Client: My target is the small subunit of phosphomevalonate dehydratase, and my binder is a nanobody.

Target sequence: MRIAGRPVSEGVARGQVLLSREPITFFGGVDPKTSEVVEPSHPLKGEKLAGKILVFPHSKGSTVGSYVLLRMAKRGVAPAGVVTVRPDEVVIIGCIISGIPSMTGIDEASLGKIRPGSLAEIRVGRSHAELVLYE

Starting nanobody: QWQLVESGGGLVQAGGSLRLSCTASGFTSTPLYTGWYRQTAGNEREWVAFIISGGNTFYADSVKGRFTISRDNAKNTVYLQMNSLKPEDTAVYYCATLYRRGGDIRMYWGQGTPVTVSS

In silico complex, binder last:
Amino acid sequence: MRIAGRPVSEGVARGQVLLSREPITFFGGVDPKTSEVVEPSHPLKGEKLAGKILVFPHSKGSTVGSYVLLRMAKRGVAPAGVVTVRPDEVVIIGCIISGIPSMTGIDEASLGKIRPGSLAEIRVGRSHAELVLYE
Amino acid sequence: QWQLVESGGGLVQAGGSLRLSCTASGFTSTPLYTGWYRQTAGNEREWVAFIISGGNTFYADSVKGRFTISRDNAKNTVYLQMNSLKPEDTAVYYCATLYRRGGDIRMYWGQGTPVTVSS
């Protein structure tokens, strides 16, 4: 299955999909040392973002969350790629400054079609972006 | 010495249009990102529109279809065309740019241009 989106940060990466239907708060909700989701009651609580193709609707809040992405990248524990439904400042800035392949603007209905844990490849070029799901 | 100067704000009636400009000088590279933000008194600043280095544009839901961001690289200027303005669009509008400088990537801000939309 292939899901089209809009380019944010160029690159190609592979990893298992980590899917959330709930927004993610990076500042205060993800531990930048370990990449673990620590936000109470979040569906991904306890999961690590490191090496995953992270798929979620959008982040919440301020640009400080962009620096959480940068800190994870500098520690080698960042997501391998990031895919969102709606564009948001935190993800766009965070992925650009961290060099994390990223795309946005996927169809929201696609979240229901993605099997969690699937192997995926994110492919982000200058003018096109796609998420390729194996199986 | 770098500068980032917004212009084009003012008073306009609801349903009217304004074009904001953000002109950069003193930078030696193209920006990775330019965005327009707005802020009302007592509230957090909110993003309005982005344009990234590859030319893709993104909009907040509240302005999609009414506002258009564009870039003129020859003038080092990013524009925000604001059509069908509503009283809710009243704010101070800020331009922000993301540049690589000194081996780092940094966000630079203008001083803001006020926009008032009267009912």

What is the site like?

Consultant: A target helix presents Glu89 and a hydrophobic patch of Ile92, Ile93, Ile96 and Ile97. Nearby are loop residues Arg86 and Pro87 and a strand carrying Arg6, Pro7 and Val8. Numbering is sequential along each chain, not an antibody scheme. All structures and binding effects here are computed, not measured.

Client: Binder Leu32 in CDR1 touches target Ile96, and Asn56 in CDR2 hydrogen-bonds to the target's Pro7 backbone. Characterise the effect of L32W+N56D.

Consultant: Unfavourable: predicted binding suffers greatly. No reliable pose emerges, so neither replacement can be singled out.

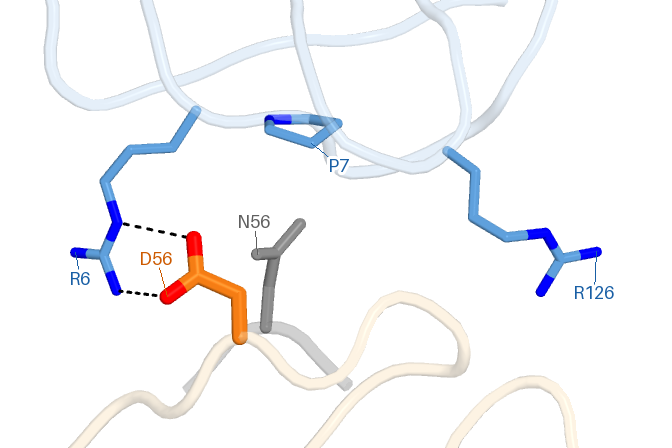
N56D near target Arg6, Pro7 and Arg126, with the old side chain gray, the new one orange and target residues blue. Dashes in these pictures mark polar contacts in a single prediction; the description keeps to bonds found in a majority of the models.

Client: Binder Tyr33 contacts target Ile92 and Ile93, while Phe50 meets target Glu89 and Ile92. Does Y33K+F50Y reduce affinity?

Consultant: Yes, predicted affinity drops sharply. The mutant has no dependable placement; a charge beside the isoleucines or an added hydroxyl may be costly.

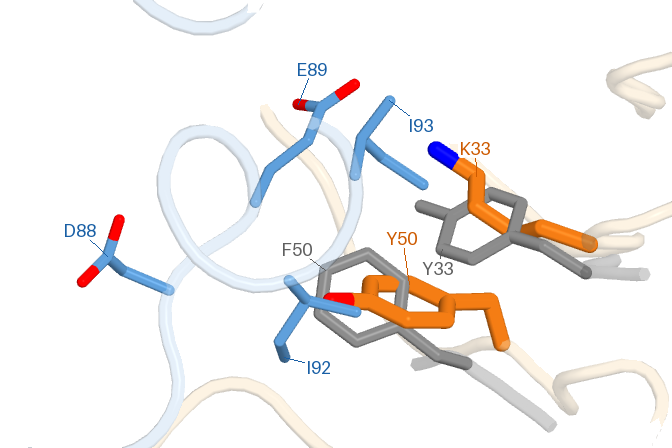
Y33K+F50Y with target Asp88, Glu89, Ile92 and Ile93.

Client: Binder Phe58 in CDR2 rests against target Arg6, Pro87, Ile92 and Thr104. Is F58L enhancing, neutral or detrimental?

Consultant: Strongly detrimental, as modelled. The pose is uncertain; in this parent, leucine may fill the space too poorly.

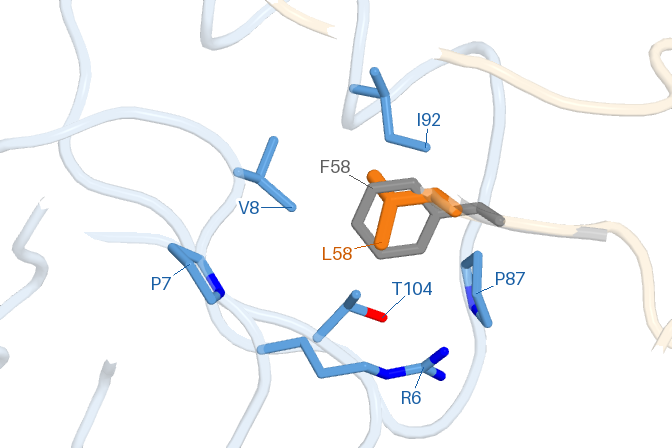
F58L with target Arg6, Pro87, Ile92 and Thr104.

Client: Binder Thr30 in CDR1 and Arg101 in CDR3 make no lasting target contact. How would T30R+R101E fare?

Consultant: Likely on par with the parent, which stays. Neither new residue engages the target, probably explaining this, though binder Asp61 loses its salt bridge to target Arg86.

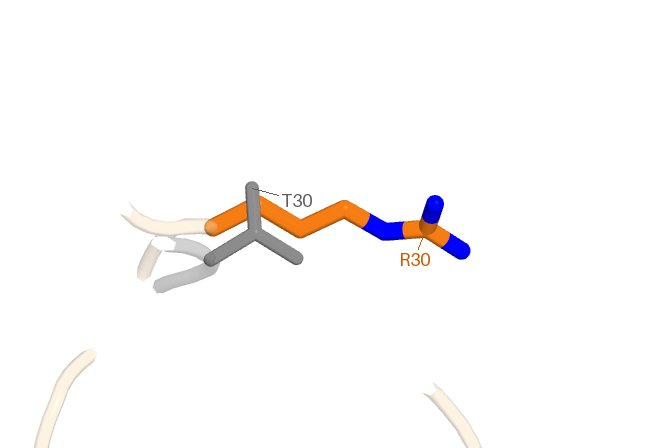
T30R, with no target residue near enough to draw.

Client: Binder Ile52 in CDR2 touches target Val8, and Phe58 lies against target Arg6 and Pro87. Should I52M+F58R go into affinity maturation?

Consultant: No; it is predicted to undermine binding severely. No clear pose results. Repulsion between the new arginine and target Arg6 is one possibility.

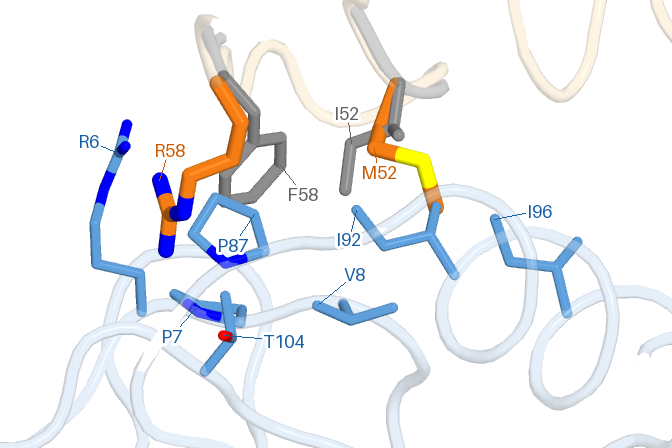
I52M+F58R laid onto the parent's pose, with target Arg6, Val8 and Pro87.

Client: How does F58W look, at that same contact with target Arg6, Pro87, Ile92 and Thr104?

Consultant: Poor; modelled binding deteriorates greatly. Tryptophan trades target Ile92 and Thr104 for Gly105, while binder Asn56 loses its hydrogen bond and Asp61 its salt bridge. The larger ring probably displaces its neighbours.

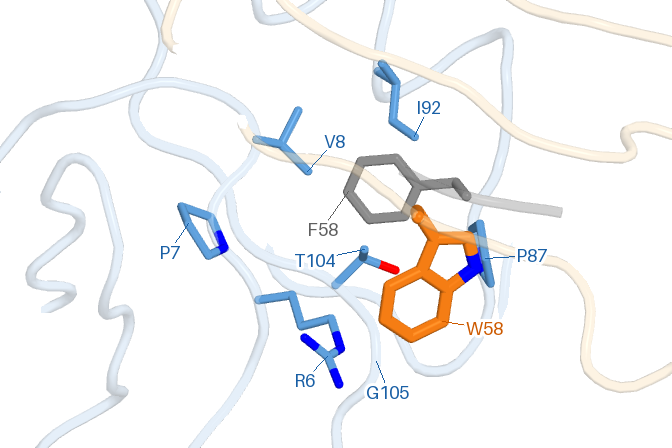
F58W with target Arg6, Pro87, Ile92, Thr104 and Gly105.

Client: Binder Asn56 bonds to the target's Pro7 backbone, and Phe58 touches adjacent Arg6. Characterise N56T+F58Y.

Consultant: Favourable: predicted binding improves, and this becomes the parent. Thr56 lies against target Arg6 and Pro7, Tyr58 now bonds to the Pro7 backbone, and binder Ser53 gains a backbone hydrogen bond to target Arg126. Keeping the strand bond while adding packing may help, though neither replacement is isolated.

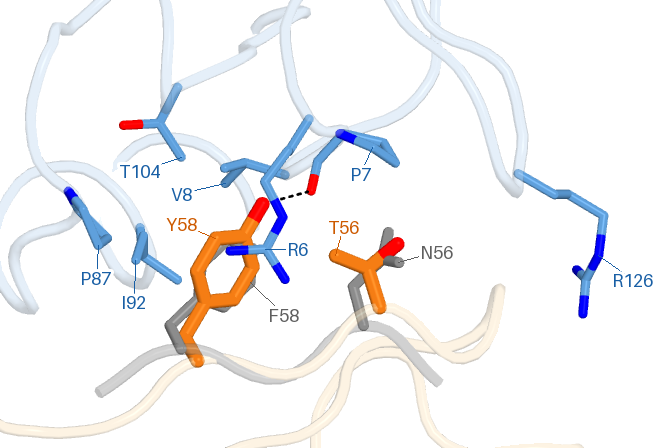
N56T+F58Y with target Arg6, Pro7, Pro87 and Arg126.

Client: Binder Tyr58 holds that strand bond, and Ile105 in CDR3 touches target Ile97. Does Y58D+I105L reduce affinity?

Consultant: Yes, computed affinity falls steeply. No trustworthy pose remains; aspartate plausibly suits the nonpolar surface around target Pro87 badly.

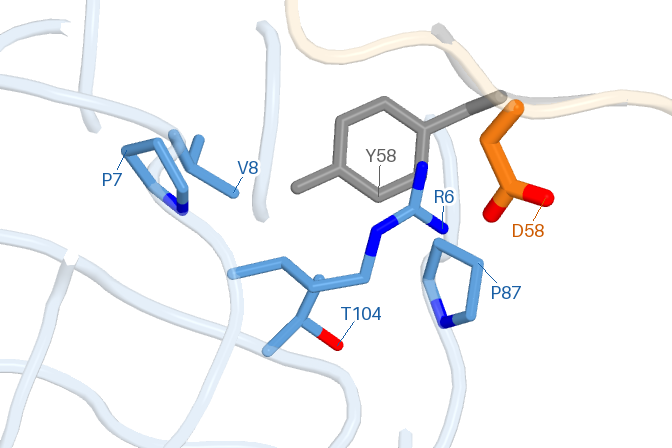
Y58D laid onto the parent's pose, with target Arg6, Pro7 and Pro87.

Client: Classify Y58L alone, replacing the ring that contacts target Arg6, Pro7, Pro87 and Thr104.

Consultant: Strongly detrimental in the prediction. Leucine keeps only target Pro87, and binder Ile52 loses target Pro7, suggesting a loosened hold on the strand.

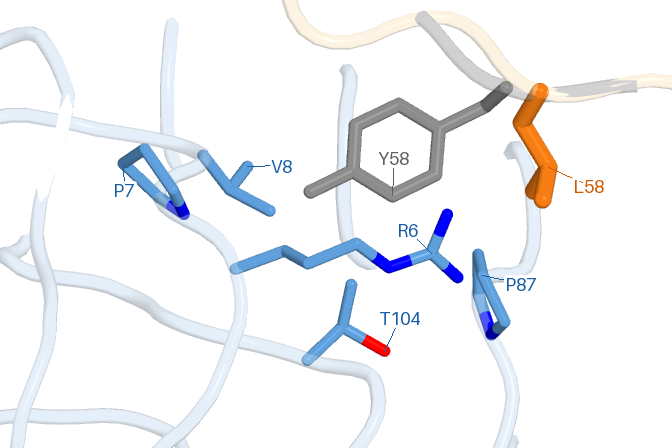
Y58L with target Arg6, Pro7, Pro87 and Thr104.

Client: Binder Thr56 meets target Arg6 and Pro7, while Met107 in CDR3 grazes target Ile93. How would T56W+M107V fare?

Consultant: Likely far worse than the parent. Trp56 adds target Ser127 and a bond to the Arg126 backbone, but Val107 makes no stable contact, and binder Tyr33 and Leu98 lose helix contacts. The loop gains may come at the helix's expense.

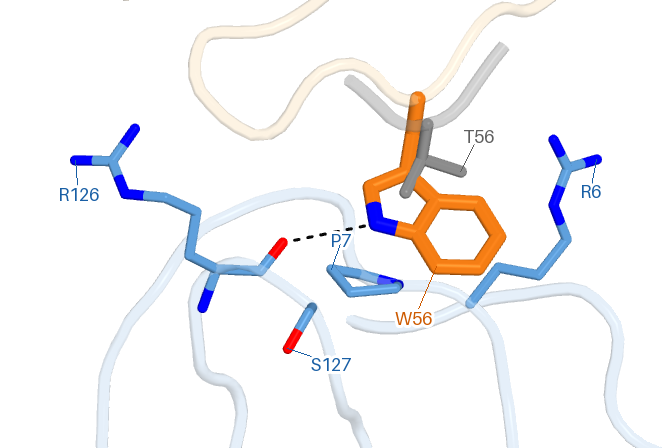
T56W with target Arg6, Pro7, Arg126 and Ser127.

Client: Binder Phe50 touches target Ile92, and Tyr58 spans the target's strand and Pro87. Should F50Y+Y58T go forward?

Consultant: No; expected binding is much weaker. Tyr50 keeps target Ile92, but Thr58 reaches only Pro87. The pose shifts and the binder's framework Tyr37 loses its hydrogen bond to target Glu89, which probably contributes.

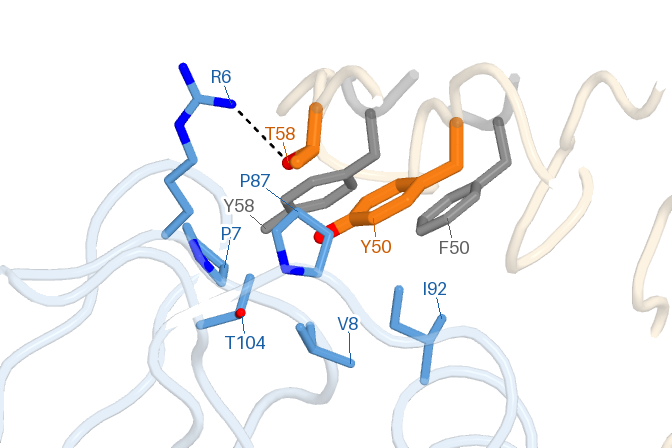
F50Y+Y58T with target Arg6, Pro7, Pro87 and Ile92.

Client: Binder Ile52 contacts target Pro7 and Val8, and Thr56 contacts target Arg6 and Pro7. How does I52D+T56V look?

Consultant: Poor; predicted binding deteriorates badly. The placement is unresolved, but charge against target Val8 could be unfavourable.

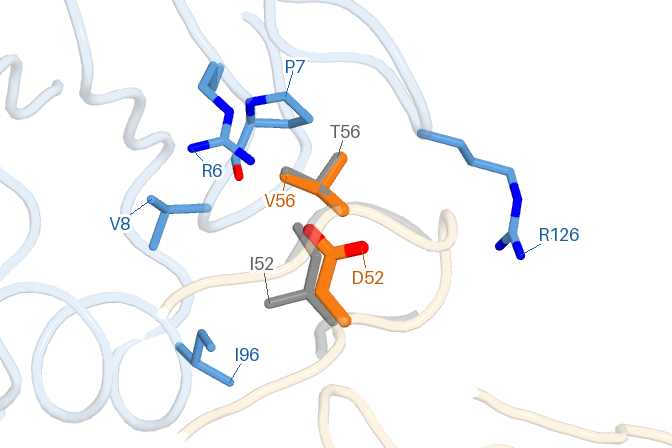
I52D+T56V laid onto the parent's pose, with target Arg6, Pro7 and Val8.

Client: Binder Tyr33 covers target Ile92, Ile93 and Ile96, and Ser53 bonds through its backbone to target Arg126. Characterise Y33V+S53H.

Consultant: Favourable: modelled binding improves, making this the parent. Val33 touches only target Ile96, and His53 hydrogen-bonds to target Arg126. Binder Phe50 gains target Glu89 and Ile93. The smaller valine may let Phe50 settle onto the helix, although either replacement could be responsible.

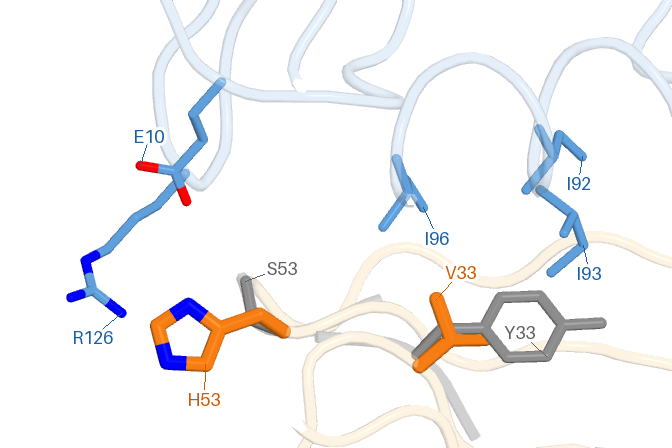
Y33V+S53H with target Ile92, Ile93, Ile96 and Arg126.

Client: Binder Tyr58 now bonds to the target backbone at Arg6 and Pro7, also touching Val8, Pro87, Ile92 and Thr104. Does Y58L reduce affinity here?

Consultant: No, predicted affinity increases, and this mutant becomes the parent. Leu58 contacts target Pro87 and Ile92, binder Thr56 takes over the Pro7 backbone bond, and binder Trp47 and Ile52 gain target Pro87 and Ile96, respectively. Only Y33V+S53H separates this from the earlier Y58L mutant, so that pair perhaps reseats the binder to suit leucine.

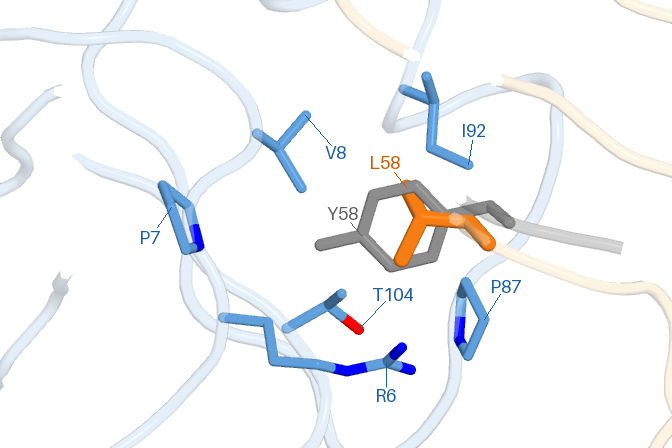
Y58L with target Arg6, Pro7, Pro87 and Ile92.

Client: Binder Phe50 presses on target Glu89, Ile92 and Ile93, while Tyr59 just brushes target Pro87. Classify F50A+Y59I.

Consultant: Highly detrimental, by prediction. Ala50 has no persistent contact and Ile59 remains marginal, so losing the ring's helix packing is the likelier cause.

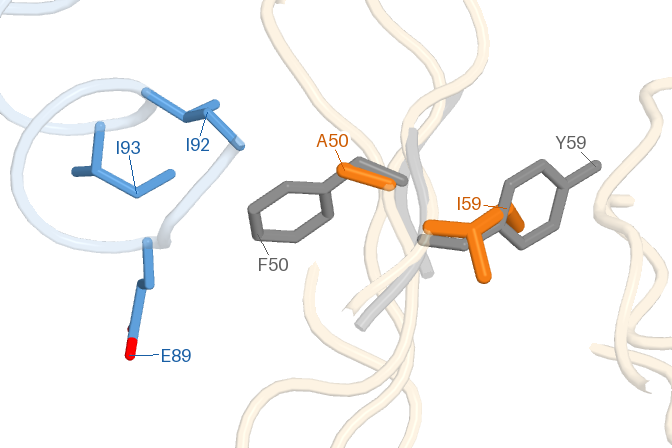
F50A+Y59I with target Glu89, Ile92 and Ile93.

Client: Binder Thr56 bonds to the target's Pro7 backbone, and Ile105 touches target Ile97. How would T56W+I105V fare?

Consultant: Likely much worse than the parent. Val105 keeps its contact. Trp56 again reaches target Arg126 and Ser127 but lacks the Pro7 bond, and binder Ile52 loses target Ile96. Both Trp56 mutants shed helix contacts, suggesting excess bulk.

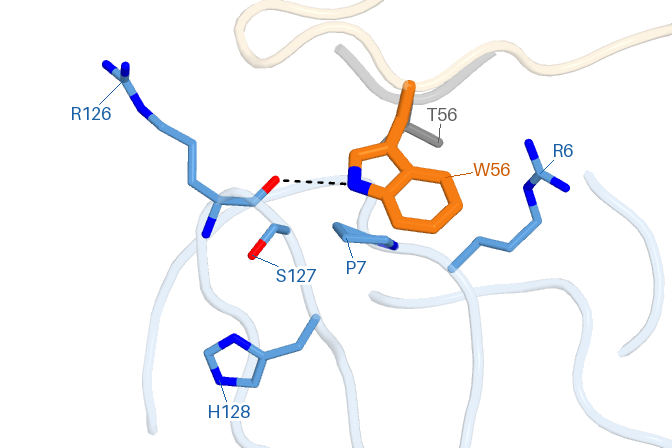
T56W with target Arg6, Pro7, Arg126 and Ser127.

Client: Binder Ile52 bridges target Val8 and Ile96, and Leu98 in CDR3 meets target Ile97. Should I52Q+L98V go into maturation?

Consultant: No; computed binding weakens greatly. No convincing pose forms. Added polarity and a shorter side chain could each erode hydrophobic packing.

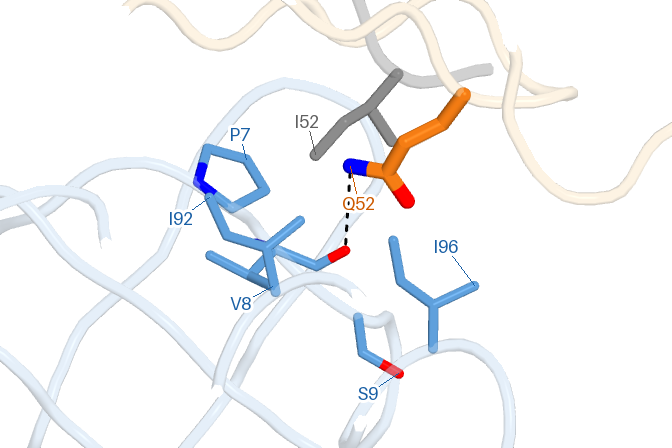
I52Q with target Val8, Ile92 and Ile96.

Client: Which design is best overall?

Consultant: The one carrying Y33V+S53H+N56T+F58L. It is predicted to bind far better than the start, with a confidently modelled interface.

Final sequence: QWQLVESGGGLVQAGGSLRLSCTASGFTSTPLVTGWYRQTAGNEREWVAFIIHGGTTLYADSVKGRFTISRDNAKNTVYLQMNSLKPEDTAVYYCATLYRRGGDIRMYWGQGTPVTVSS

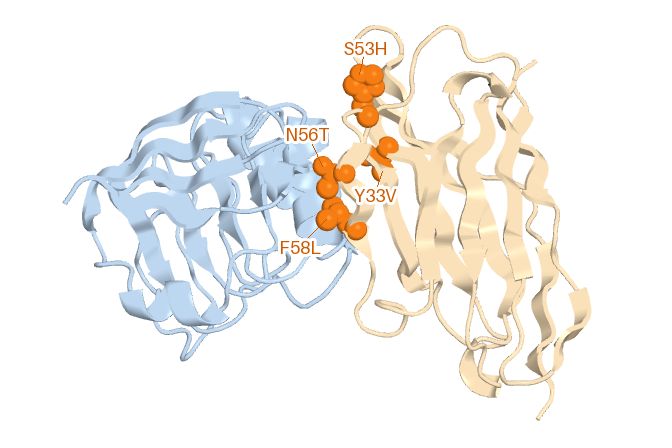
The final complex, target pale blue and binder pale orange, with side chains that differ from the start as orange spheres.

Client: What does this target want from a binder?

Consultant: The predictions favour hydrophobic cover for its helix: binder Trp47 and Phe50 as aromatics around target Glu89 and Ile92, Leu32 and Ile52 on target Ile96, and Leu98 and Ile105 on target Ile97. Polar links accompany this, from binder Tyr37 to target Glu89, Thr56 to the Pro7 backbone, the Thr57 backbone to Arg6, and Asp61 to Arg86.

Binder Val33 and His53 are favoured as a pair. Position 58 depends on context: tyrosine beats leucine without that pair, and leucine beats tyrosine with it. The predictions discourage tryptophan at binder positions 56 and 58, charge at 58, polar residues at 52 and removing the ring at 50, though most of that evidence comes from paired replacements.